Editing an antibody Fv against cold shock protein CspA

The starting design is an antibody Fv that sits across an aromatic face of cold shock protein CspA, from Pseudomonadota. All structures and outcomes here are computed, with a prediction of the interface standing in for an assay.

Target sequence: METGTVKFFNAQKGFGFITPDAGGKDLFVHISQVRGGAPLQDNQRVQYQSQQGKKGPEAANVSPV

Starting design: VH: QVQLQESGPGLVKPSQTLSLTCSFSGFSLTDDEASVGWIRQPSGKGLEWLAHIDSEDEKQYNPSLKSRLTISKDTSKNQVSLKITSVTAADTAVYFCARGERGTGEFASWGQGTLVTVSS VL: DIQMTQSTSSLSASVGDRVTITCRASQSVIIILNWYQQKPGKAVKLLIYWTSNLESGVPSRFSGSGSGTDYTLTISSLQQEDFATYFCQQGLSEPLTFGQGTKLEIK

Structure prediction before any mutation:
């Protein structure tokens, strides 16, 4: 499990980006990958797994830390 | 391969309704992430986004065109249509349709465009 | 509405040069900033999405960077086929808006 901070989450459109603690590019996250199905909040601390998405690496199994 | 092709009337008289059709292949508007948008470019000018429609039939329009736009889809035919009412010379442009992603706003595949001239 | 400004309308360079094209937004687009290439007689081509992600099939000499309101597209070693007009576009909010374009001319 990796950790990071939610950079931005648009609850209406159901997506956002996570800034990894380890560095590198921000990761796309879709609400379907958020445990519990609730929208994330800006600046929220999360844990996740990196996975290969349709447009490259994205965050999966996202939950609050 | 994703391919899109615009078809339109070529020439339209002022005050009439301009009707455009985008026919596409290589994807379907049953894909949760897919959308189709319309973008136009007047001669020698920049690109102007007009509208887009997604698989959930959610529609967004450029507010500057004051409700003259109607976008619709026929999922069974893989077609998206755009109508522009009450056209003037300012509507003369090349019209493109393009596949976008629902919610993220980029257009990954474009048609070659179709020129529409508004002239009496 | 978010206005996108490309301050340079035309730019000349030679094959092999490193070229940088800039784009400024009237308010933050976070990272939801895309770059397109338009050549006469050709379909418009997505190059870069979400600031720095290279679209499949786009040569690695193209790269993008930026955050907030200031973004750049870089071509590390200009090739003859890169003669084109380049547009930035924000995808954060409707109306989706484009910069006015930067025409790259090759000497």
């Amino acid at each position: 499990m990796e950790t990071g901070t939610v950079k931005f989450f648009n609850a209406q459109k159901g997506f956002g980006f996570i800034t990894p603690d380890a560095g590198g590019k921000d990761l796309f996250v879709h609400i379907s990958q958020v445990r519990g199905g609730a929208p994330l909040q800006d600046n929220q601390r999360v844990q996740y797994q990196s996975q290969q998405g349709k447009k490259g690496p994205e965050a999966a199994n996202v939950s609050p830390v | 391969q994703v391919q899109l092709q615009e078809s339109g009337p070529g020439l339209v008289k002022p005050s009439q309704t301009l009707s455009l059709t985008c026919s596409f292949s290589g994807f379907s508007l049953t894909d949760d992430e897919a959308s189709v948008g319309w973008i136009r470019q007047p001669s020698g000018k920049g690109l102007e986004w007009l509208a887009h429609i997604d698989s959930e039939d959610e529609k967004q329009y450029n507010p500057s065109l004051k409700s003259r736009l109607t976008i619709s889809k026929d999922t069974s035919k893989n077609q998206v249509s755009l109508k522009i009412t009450s056209v003037t010379a300012a509507d003369t442009a090349v019209y493109f349709c393009a596949r976008g992603e629902r919610g993220t706003g980029e257009f990954a595949s474009w048609g070659q465009g179709t020129l529409v001239t508004v002239s009496s | 509405d978010i206005q996108m400004t490309q301050s340079t309308s035309s730019l000349s360079a030679s094959v092999g040069d490193r070229v940088t094209i800039t784009c400024r937004a009237s308010q933050s687009v976070i990272i939801i900033l895309n770059w397109y290439q338009q050549k006469p007689g050709k379909a418009v081509k997505l190059l870069i999405y979400w600031t720095s992600n290279l679209e499949s099939g786009v040569p690695s000499r193209f790269s993008g960077s930026g955050s907030g309101t200031d973004y750049t597209l870089t071509i590390s070693s200009l090739q003859q086929e890169d003669f084109a007009t380049y547009f930035c576009q924000q995808g954060l909010s409707e109306p989706l808006t484009f910069g006015q374009g930067t025409k790259l001319e090759i000497k």

Binder residues are marked HC (heavy chain) or LC (light chain), and unmarked residues belong to the target. Numbering runs sequentially along each chain.

The target presents Lys7, Phe8, Phe15, Phe17, Phe28 and His30 on strands, and Lys13, Lys25, Asp26, Lys54 and Lys55 on loops. From CDR-L1, LC Ile30 rests on Lys7 and Phe8, LC Ile31 on Phe17, and LC Ile32 on Phe15 and Phe17. LC Trp50 spans Phe17, Phe28 and Lys55, while LC Leu92 meets Phe8 and HC Thr104 meets Phe15. Salt bridges join HC Glu106 to Lys55 and LC Glu94 to Lys13, though HC Arg99 lies near the similarly charged Lys54. Each variant is compared with the parent, the best design so far.

1. Problem: Is the LC p.Ser52Asp variant predicted to bind less or more avidly than the parent? Solution: More avidly. In CDR-L2, LC Ser52 makes a backbone hydrogen bond to Lys25. Aspartate keeps that bond and also packs against the lysine. A compact acidic side chain plausibly suits this positively charged neighbor. The edit is carried forward.

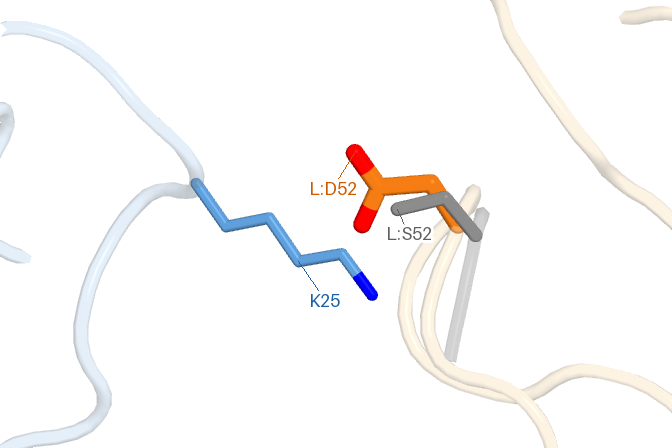
LC p.Ser52Asp beside Lys25, with the old side chain gray, the new one orange and the target blue. These views use one predicted model apiece and draw its polar contacts as dashes; the discussion ignores those that don't recur across predictions.

2. Problem: In which direction does LC p.Asp52Trp push predicted binding? Solution: Downward. Tryptophan lies against Lys25 and Asp26, but the backbone hydrogen bond to Lys25 disappears, and LC Ile31 loses Lys7 and Asp26. The large, uncharged ring probably disturbs how the neighboring loops sit. The aspartate stays.

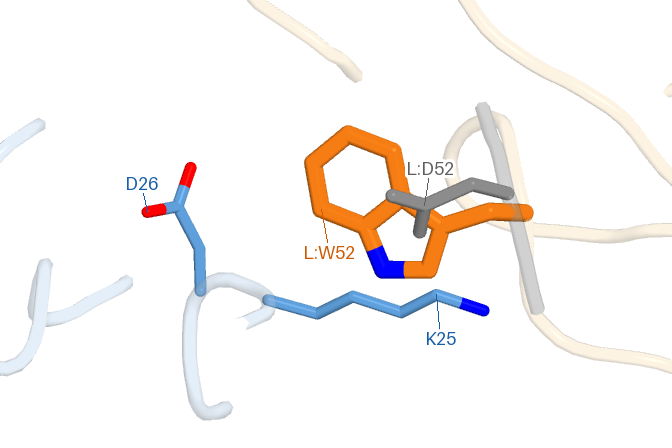
LC p.Asp52Trp with target Lys25 and Asp26.

3. Problem: True or false: HC p.Gly103Tyr would boost modelled affinity? Solution: True, modelled affinity goes up. This CDR-H3 glycine only grazes Lys13 and Phe15. Tyrosine settles against Phe15, Phe28 and His30 and hydrogen-bonds to the histidine, while HC Thr104 gains Phe17. An aromatic ring with a polar tip seems well matched to this mix of phenylalanines and histidine. This variant becomes the parent.

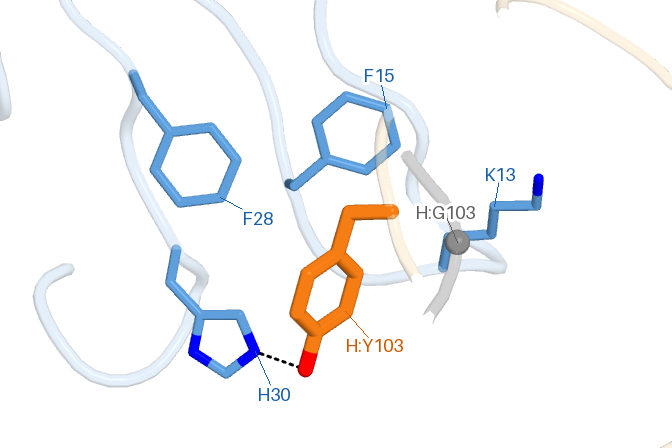
HC p.Gly103Tyr among target Lys13, Phe15, Phe28 and His30.

4. Problem: Does LC p.Trp50Tyr improve predicted binding? Solution: No, the prediction gets worse. The CDR-L2 tryptophan reaches Phe17, Phe28 and Lys55, whereas tyrosine retains only Phe17. HC Thr104 also slips off Phe28. Being aromatic is apparently not enough here, and the breadth of the fused rings seems to matter. The parent keeps tryptophan.

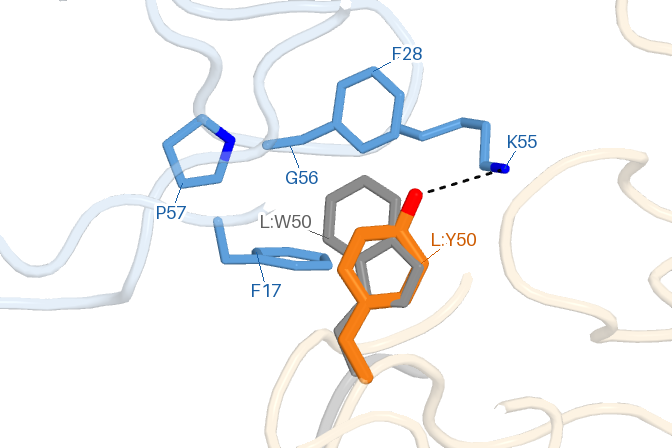
LC p.Trp50Tyr facing target Phe17, Phe28 and Lys55.

5. Problem: With LC p.Asn53Leu, would the binder be expected to hold on more firmly? Solution: No, about as firmly as before in the prediction. The CDR-L2 asparagine scarcely reaches Lys25 and Pro57, while leucine leans on Lys25. Next door, LC Asp52 trades its packing and backbone hydrogen bond for a salt bridge to that lysine. Gains and losses may cancel, and the edit is left out.

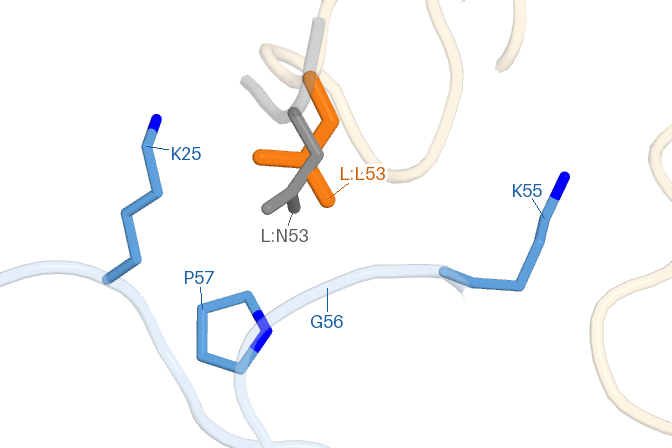
LC p.Asn53Leu near target Lys25, Lys55, Gly56 and Pro57.

6. Problem: Does the LC p.Ile31Tyr variant bind less or more avidly in the model? Solution: Far less avidly, as modelled. The CDR-L1 isoleucine now fits against Lys7, Phe17 and Asp26, and tyrosine exchanges them all for Phe8. HC Thr104 loses Phe28, and LC Asp52 stops packing against Lys25. Such scattered losses suggest that the bigger ring shifts the whole binder. Isoleucine remains.

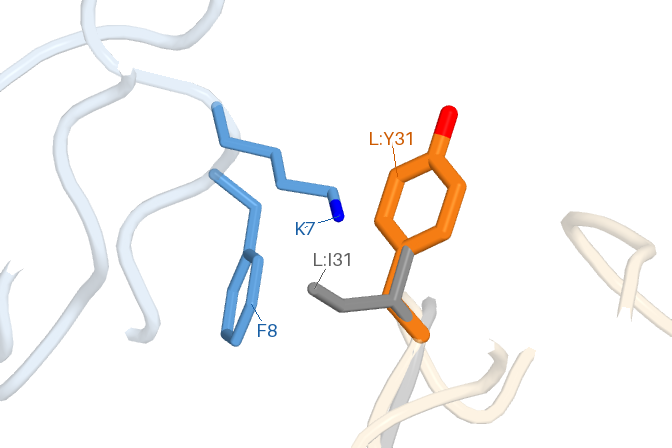
LC p.Ile31Tyr with target Lys7 and Phe8, the old binder superimposed on the new pose.

7. Problem: Which way does LC p.Ile30Val + LC p.Gly91Ser move computed binding? Solution: Nowhere; it stays put. In CDR-L1, valine is a slightly smaller branched side chain that preserves the packing against Lys7 and Phe8. LC position 91, in CDR-L3, has no lasting target contact in either form. LC Ile32 loses Phe15 at no evident net cost. Neither edit is kept.

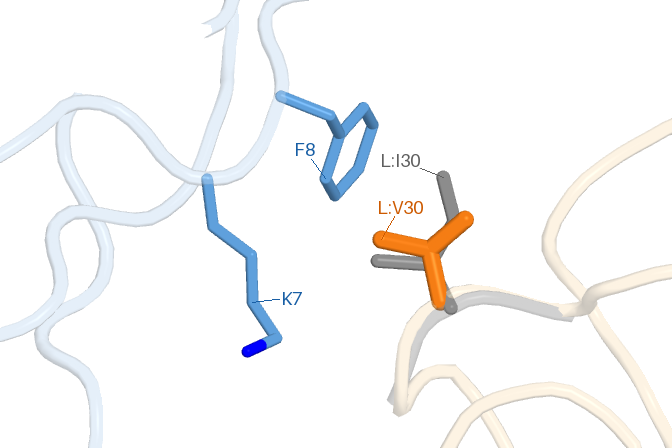
LC p.Ile30Val beside target Lys7 and Phe8.

8. Problem: True or false: HC p.Thr104Ile would raise predicted affinity? Solution: False; predicted affinity falls sharply. This CDR-H3 threonine nestles among Phe15, Phe17 and Phe28. Isoleucine holds only Phe15, and HC Tyr103 loses Phe28 too. A greasier residue might seem natural among phenylalanines, but the space probably cannot take its extra bulk. Threonine stays.

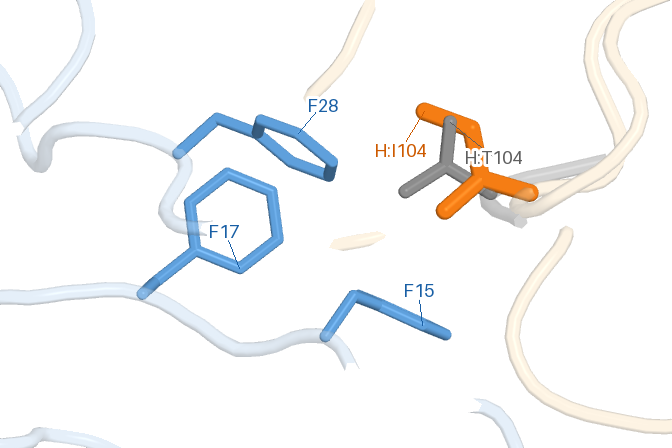
HC p.Thr104Ile among target Phe15, Phe17 and Phe28.

9. Problem: Does LC p.Asp52Glu + LC p.Leu92Asp improve modelled binding? Solution: No, modelled binding worsens. The longer LC Glu52 keeps the negative charge but only brushes Lys25, without the backbone hydrogen bond. In CDR-L3, LC Asp92 gives up the leucine's nonpolar contact with Phe8, and in CDR-L1, LC Ile31 swaps Lys7 for Phe8. Either edit could be responsible, and both are dropped.

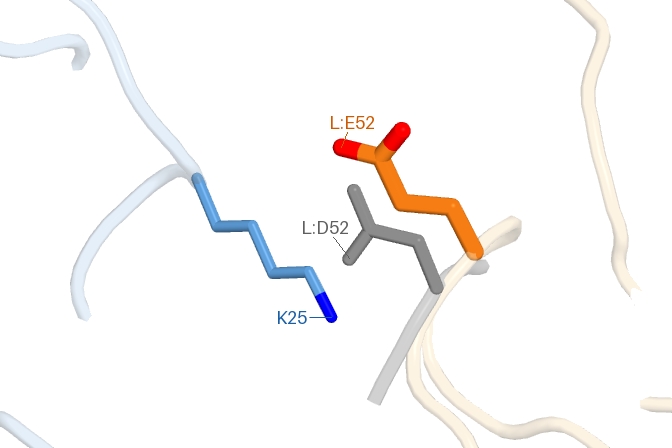
LC p.Asp52Glu next to target Lys25.

10. Problem: Given LC p.Ile30Leu, would the predicted hold be firmer? Solution: No, less firm. Isoleucine covers Lys7 and Phe8, but leucine reaches only Phe8, and LC Leu92 loses its own contact with that ring. Since valine preserves the Lys7 contact in variant 7, branching close to the backbone may matter more than size. The parent is unchanged.

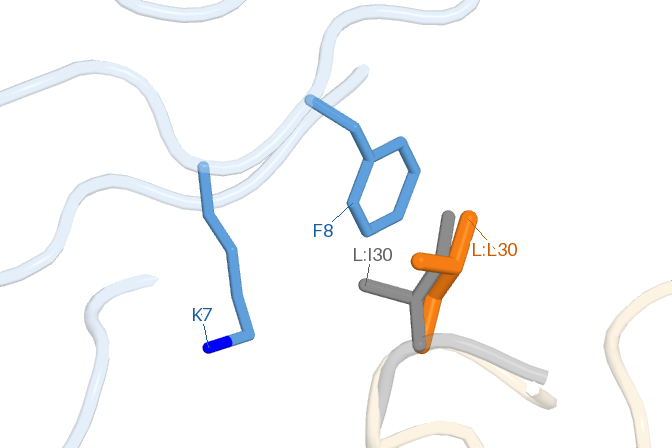
LC p.Ile30Leu with target Lys7 and Phe8.

11. Problem: Is the HC p.Gln60Tyr + LC p.Ile32Leu variant expected to bind less or more avidly? Solution: More avidly, by the prediction. In CDR-H2, HC Tyr60 rests against Lys13, where glutamine has no stable contact. In CDR-L1, LC Leu32 covers Phe8, Phe15 and Phe17, just as isoleucine does. HC Glu101 gains a salt bridge to Lys55, while HC Thr104 loses Phe28. Neither edit can take the credit alone, and both go forward.

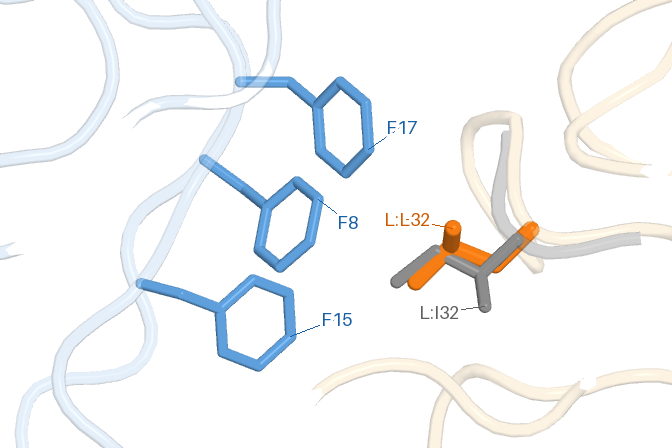
LC p.Ile32Leu against target Phe8, Phe15 and Phe17.

12. Problem: Where does HC p.Gly105Asn send predicted binding? Solution: Nowhere; it holds roughly steady. The CDR-H3 glycine makes no consistent contact, and asparagine merely skims Lys13. A salt bridge forms between HC Asp31 and Lys54 as the one between HC Glu101 and Lys55 breaks, and HC Thr104 regains Phe28. This looks like an even trade, and glycine stays.

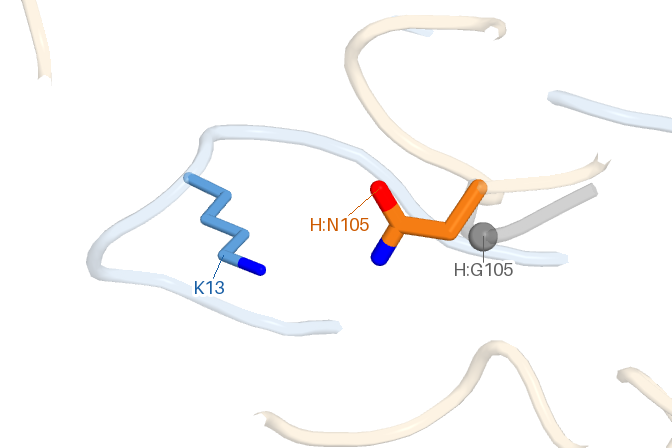
HC p.Gly105Asn near target Lys13.

13. Problem: True or false: HC p.Glu101Asp would lift computed affinity? Solution: True, computed affinity rises. The shorter CDR-H3 acid stops packing along Lys55 but keeps the salt bridge. Meanwhile HC Glu33 pairs with Lys54, HC Tyr103 reaches Lys13, and HC Thr104 recovers Phe28. Holding the same charge on a shorter side chain may let the loop seat better. The edit joins the parent.

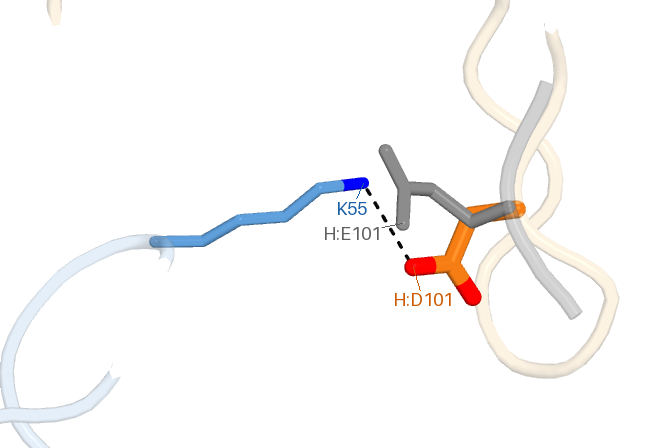
HC p.Glu101Asp beside target Lys55.

14. Problem: Does HC p.Tyr60Trp strengthen predicted binding? Solution: No, it is roughly neutral. In the current parent, HC Tyr60 has only a glancing contact with Lys13, and tryptophan does no more. A larger ring seems to have little to cover at this edge of the interface. Tyrosine is retained.

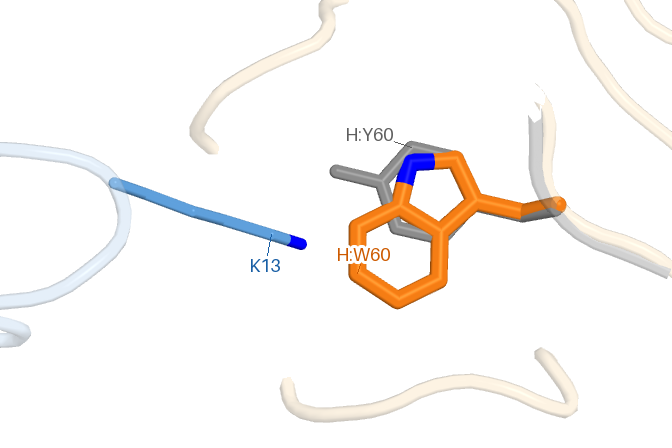
HC p.Tyr60Trp near target Lys13.

15. Problem: If the current parent carried HC p.Thr104Ile, would its modelled grip be firmer? Solution: No, much weaker. Isoleucine keeps Phe15 and Phe17 this time, but again misses Phe28. The salt bridge from HC Glu33 to Lys54 goes, as does the packing of LC Leu32 against Phe15 and LC Asp52 against Lys25. The same result in a different parent supports a poor fit at this position. Threonine stays.

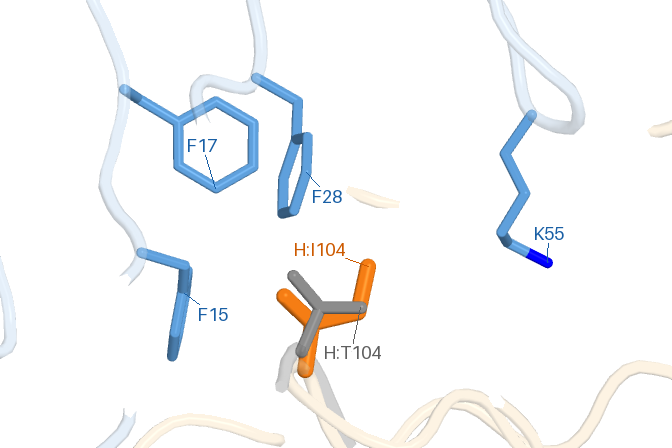
HC p.Thr104Ile with target Phe15, Phe17, Phe28 and Lys55.

16. Problem: Is a variant with LC p.Gly91Ser alone predicted to bind less or more avidly? Solution: About equally avidly. Neither glycine nor serine engages the target steadily from this CDR-L3 position. As in variant 7, the small polar addition appears to be tolerated without contributing. It is not carried forward.

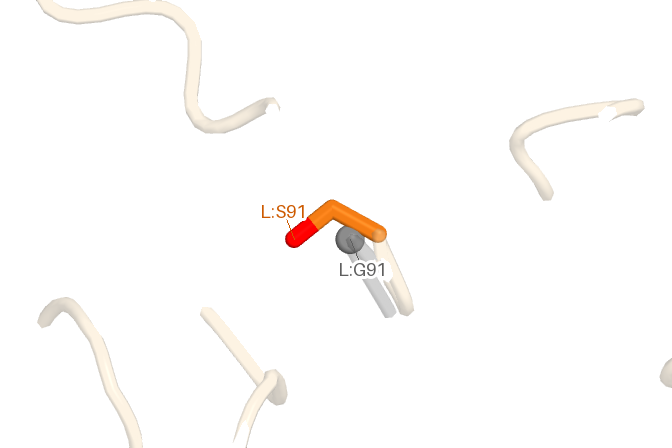
LC p.Gly91Ser, with no target residue near enough to draw.

17. Problem: In which direction does HC p.Arg102Tyr + LC p.Leu32Val push modelled binding? Solution: Steeply downward. In CDR-H3, arginine hardly meets Lys13, while tyrosine packs against it and adds a backbone hydrogen bond. LC Val32, however, keeps only Phe8, giving up Phe15 and Phe17. LC Leu92 gains Phe8, and HC Thr104 loses Phe28. Uncovering the phenylalanines is a plausible cause, though the paired edits cannot be separated. Both are dropped.

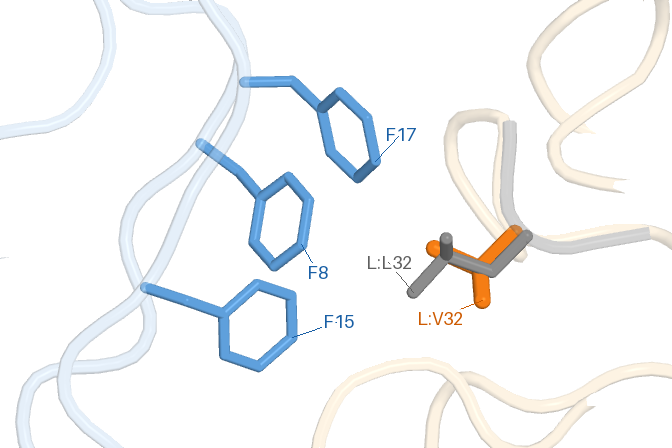
LC p.Leu32Val facing target Phe8, Phe15 and Phe17.

18. Problem: True or false: HC p.Asp101Gly would increase expected affinity? Solution: False; expected affinity drops a long way. Glycine removes the salt bridge to Lys55. HC Glu33 also loses Lys54, HC Tyr103 loses Lys13, and HC Thr104 loses Phe28, undoing the gains of variant 13. The aspartate probably anchors CDR-H3 in a way that flexible, uncharged glycine cannot. It stays in the parent.

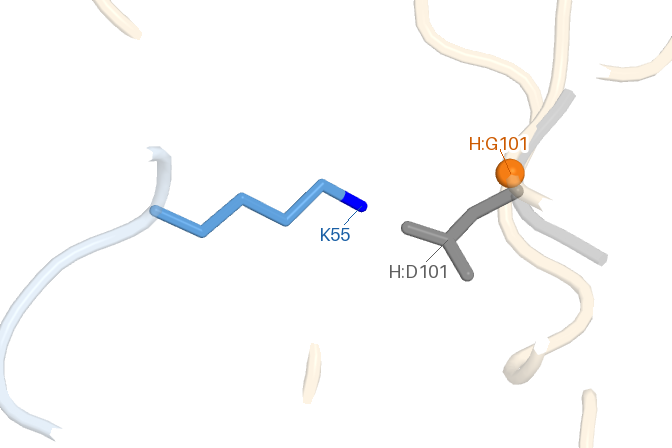
HC p.Asp101Gly beside target Lys55.

The best design overall is variant 13, which carries HC p.Gln60Tyr + HC p.Glu101Asp + HC p.Gly103Tyr + LC p.Ile32Leu + LC p.Ser52Asp. It ranks far above the start, and its interface is predicted with confidence.

Final design: VH: QVQLQESGPGLVKPSQTLSLTCSFSGFSLTDDEASVGWIRQPSGKGLEWLAHIDSEDEKYYNPSLKSRLTISKDTSKNQVSLKITSVTAADTAVYFCARGDRYTGEFASWGQGTLVTVSS VL: DIQMTQSTSSLSASVGDRVTITCRASQSVIILLNWYQQKPGKAVKLLIYWTDNLESGVPSRFSGSGSGTDYTLTISSLQQEDFATYFCQQGLSEPLTFGQGTKLEIK

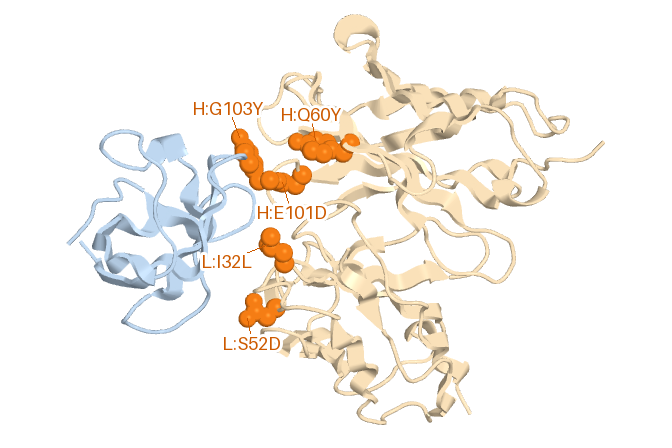
The final complex, with the target pale blue, the binder pale orange and side chains that differ from the start as orange spheres.

Against CspA, the predictions favor closely fitted cover for the phenylalanines. That means a broad tryptophan at LC 50, a compact threonine at HC 104, and a tyrosine at HC 103 that also hydrogen-bonds to His30. In CDR-L1 they favor aliphatic side chains: isoleucine or perhaps valine at LC 30, isoleucine at LC 31, and leucine or isoleucine at LC 32.

Around that core, they favor acidic partners for the lysines: short aspartates at HC 101 for Lys55 and LC 52 for Lys25. HC Glu33, HC Glu106 and LC Glu94 pair with Lys54, Lys55 and Lys13 respectively, and LC Tyr49 hydrogen-bonds to the Lys55 backbone, although no variant tests these positions. The edits tried at LC 53, LC 91 and HC 105 make little difference.

The predictions argue against extra bulk at HC 104, LC 31 or LC 52, a smaller ring at LC 50, leucine at LC 30, and removing the acid at HC 101. Shrinking LC 32 and putting a charge at LC 92 are also suspect, though only on the evidence of paired edits.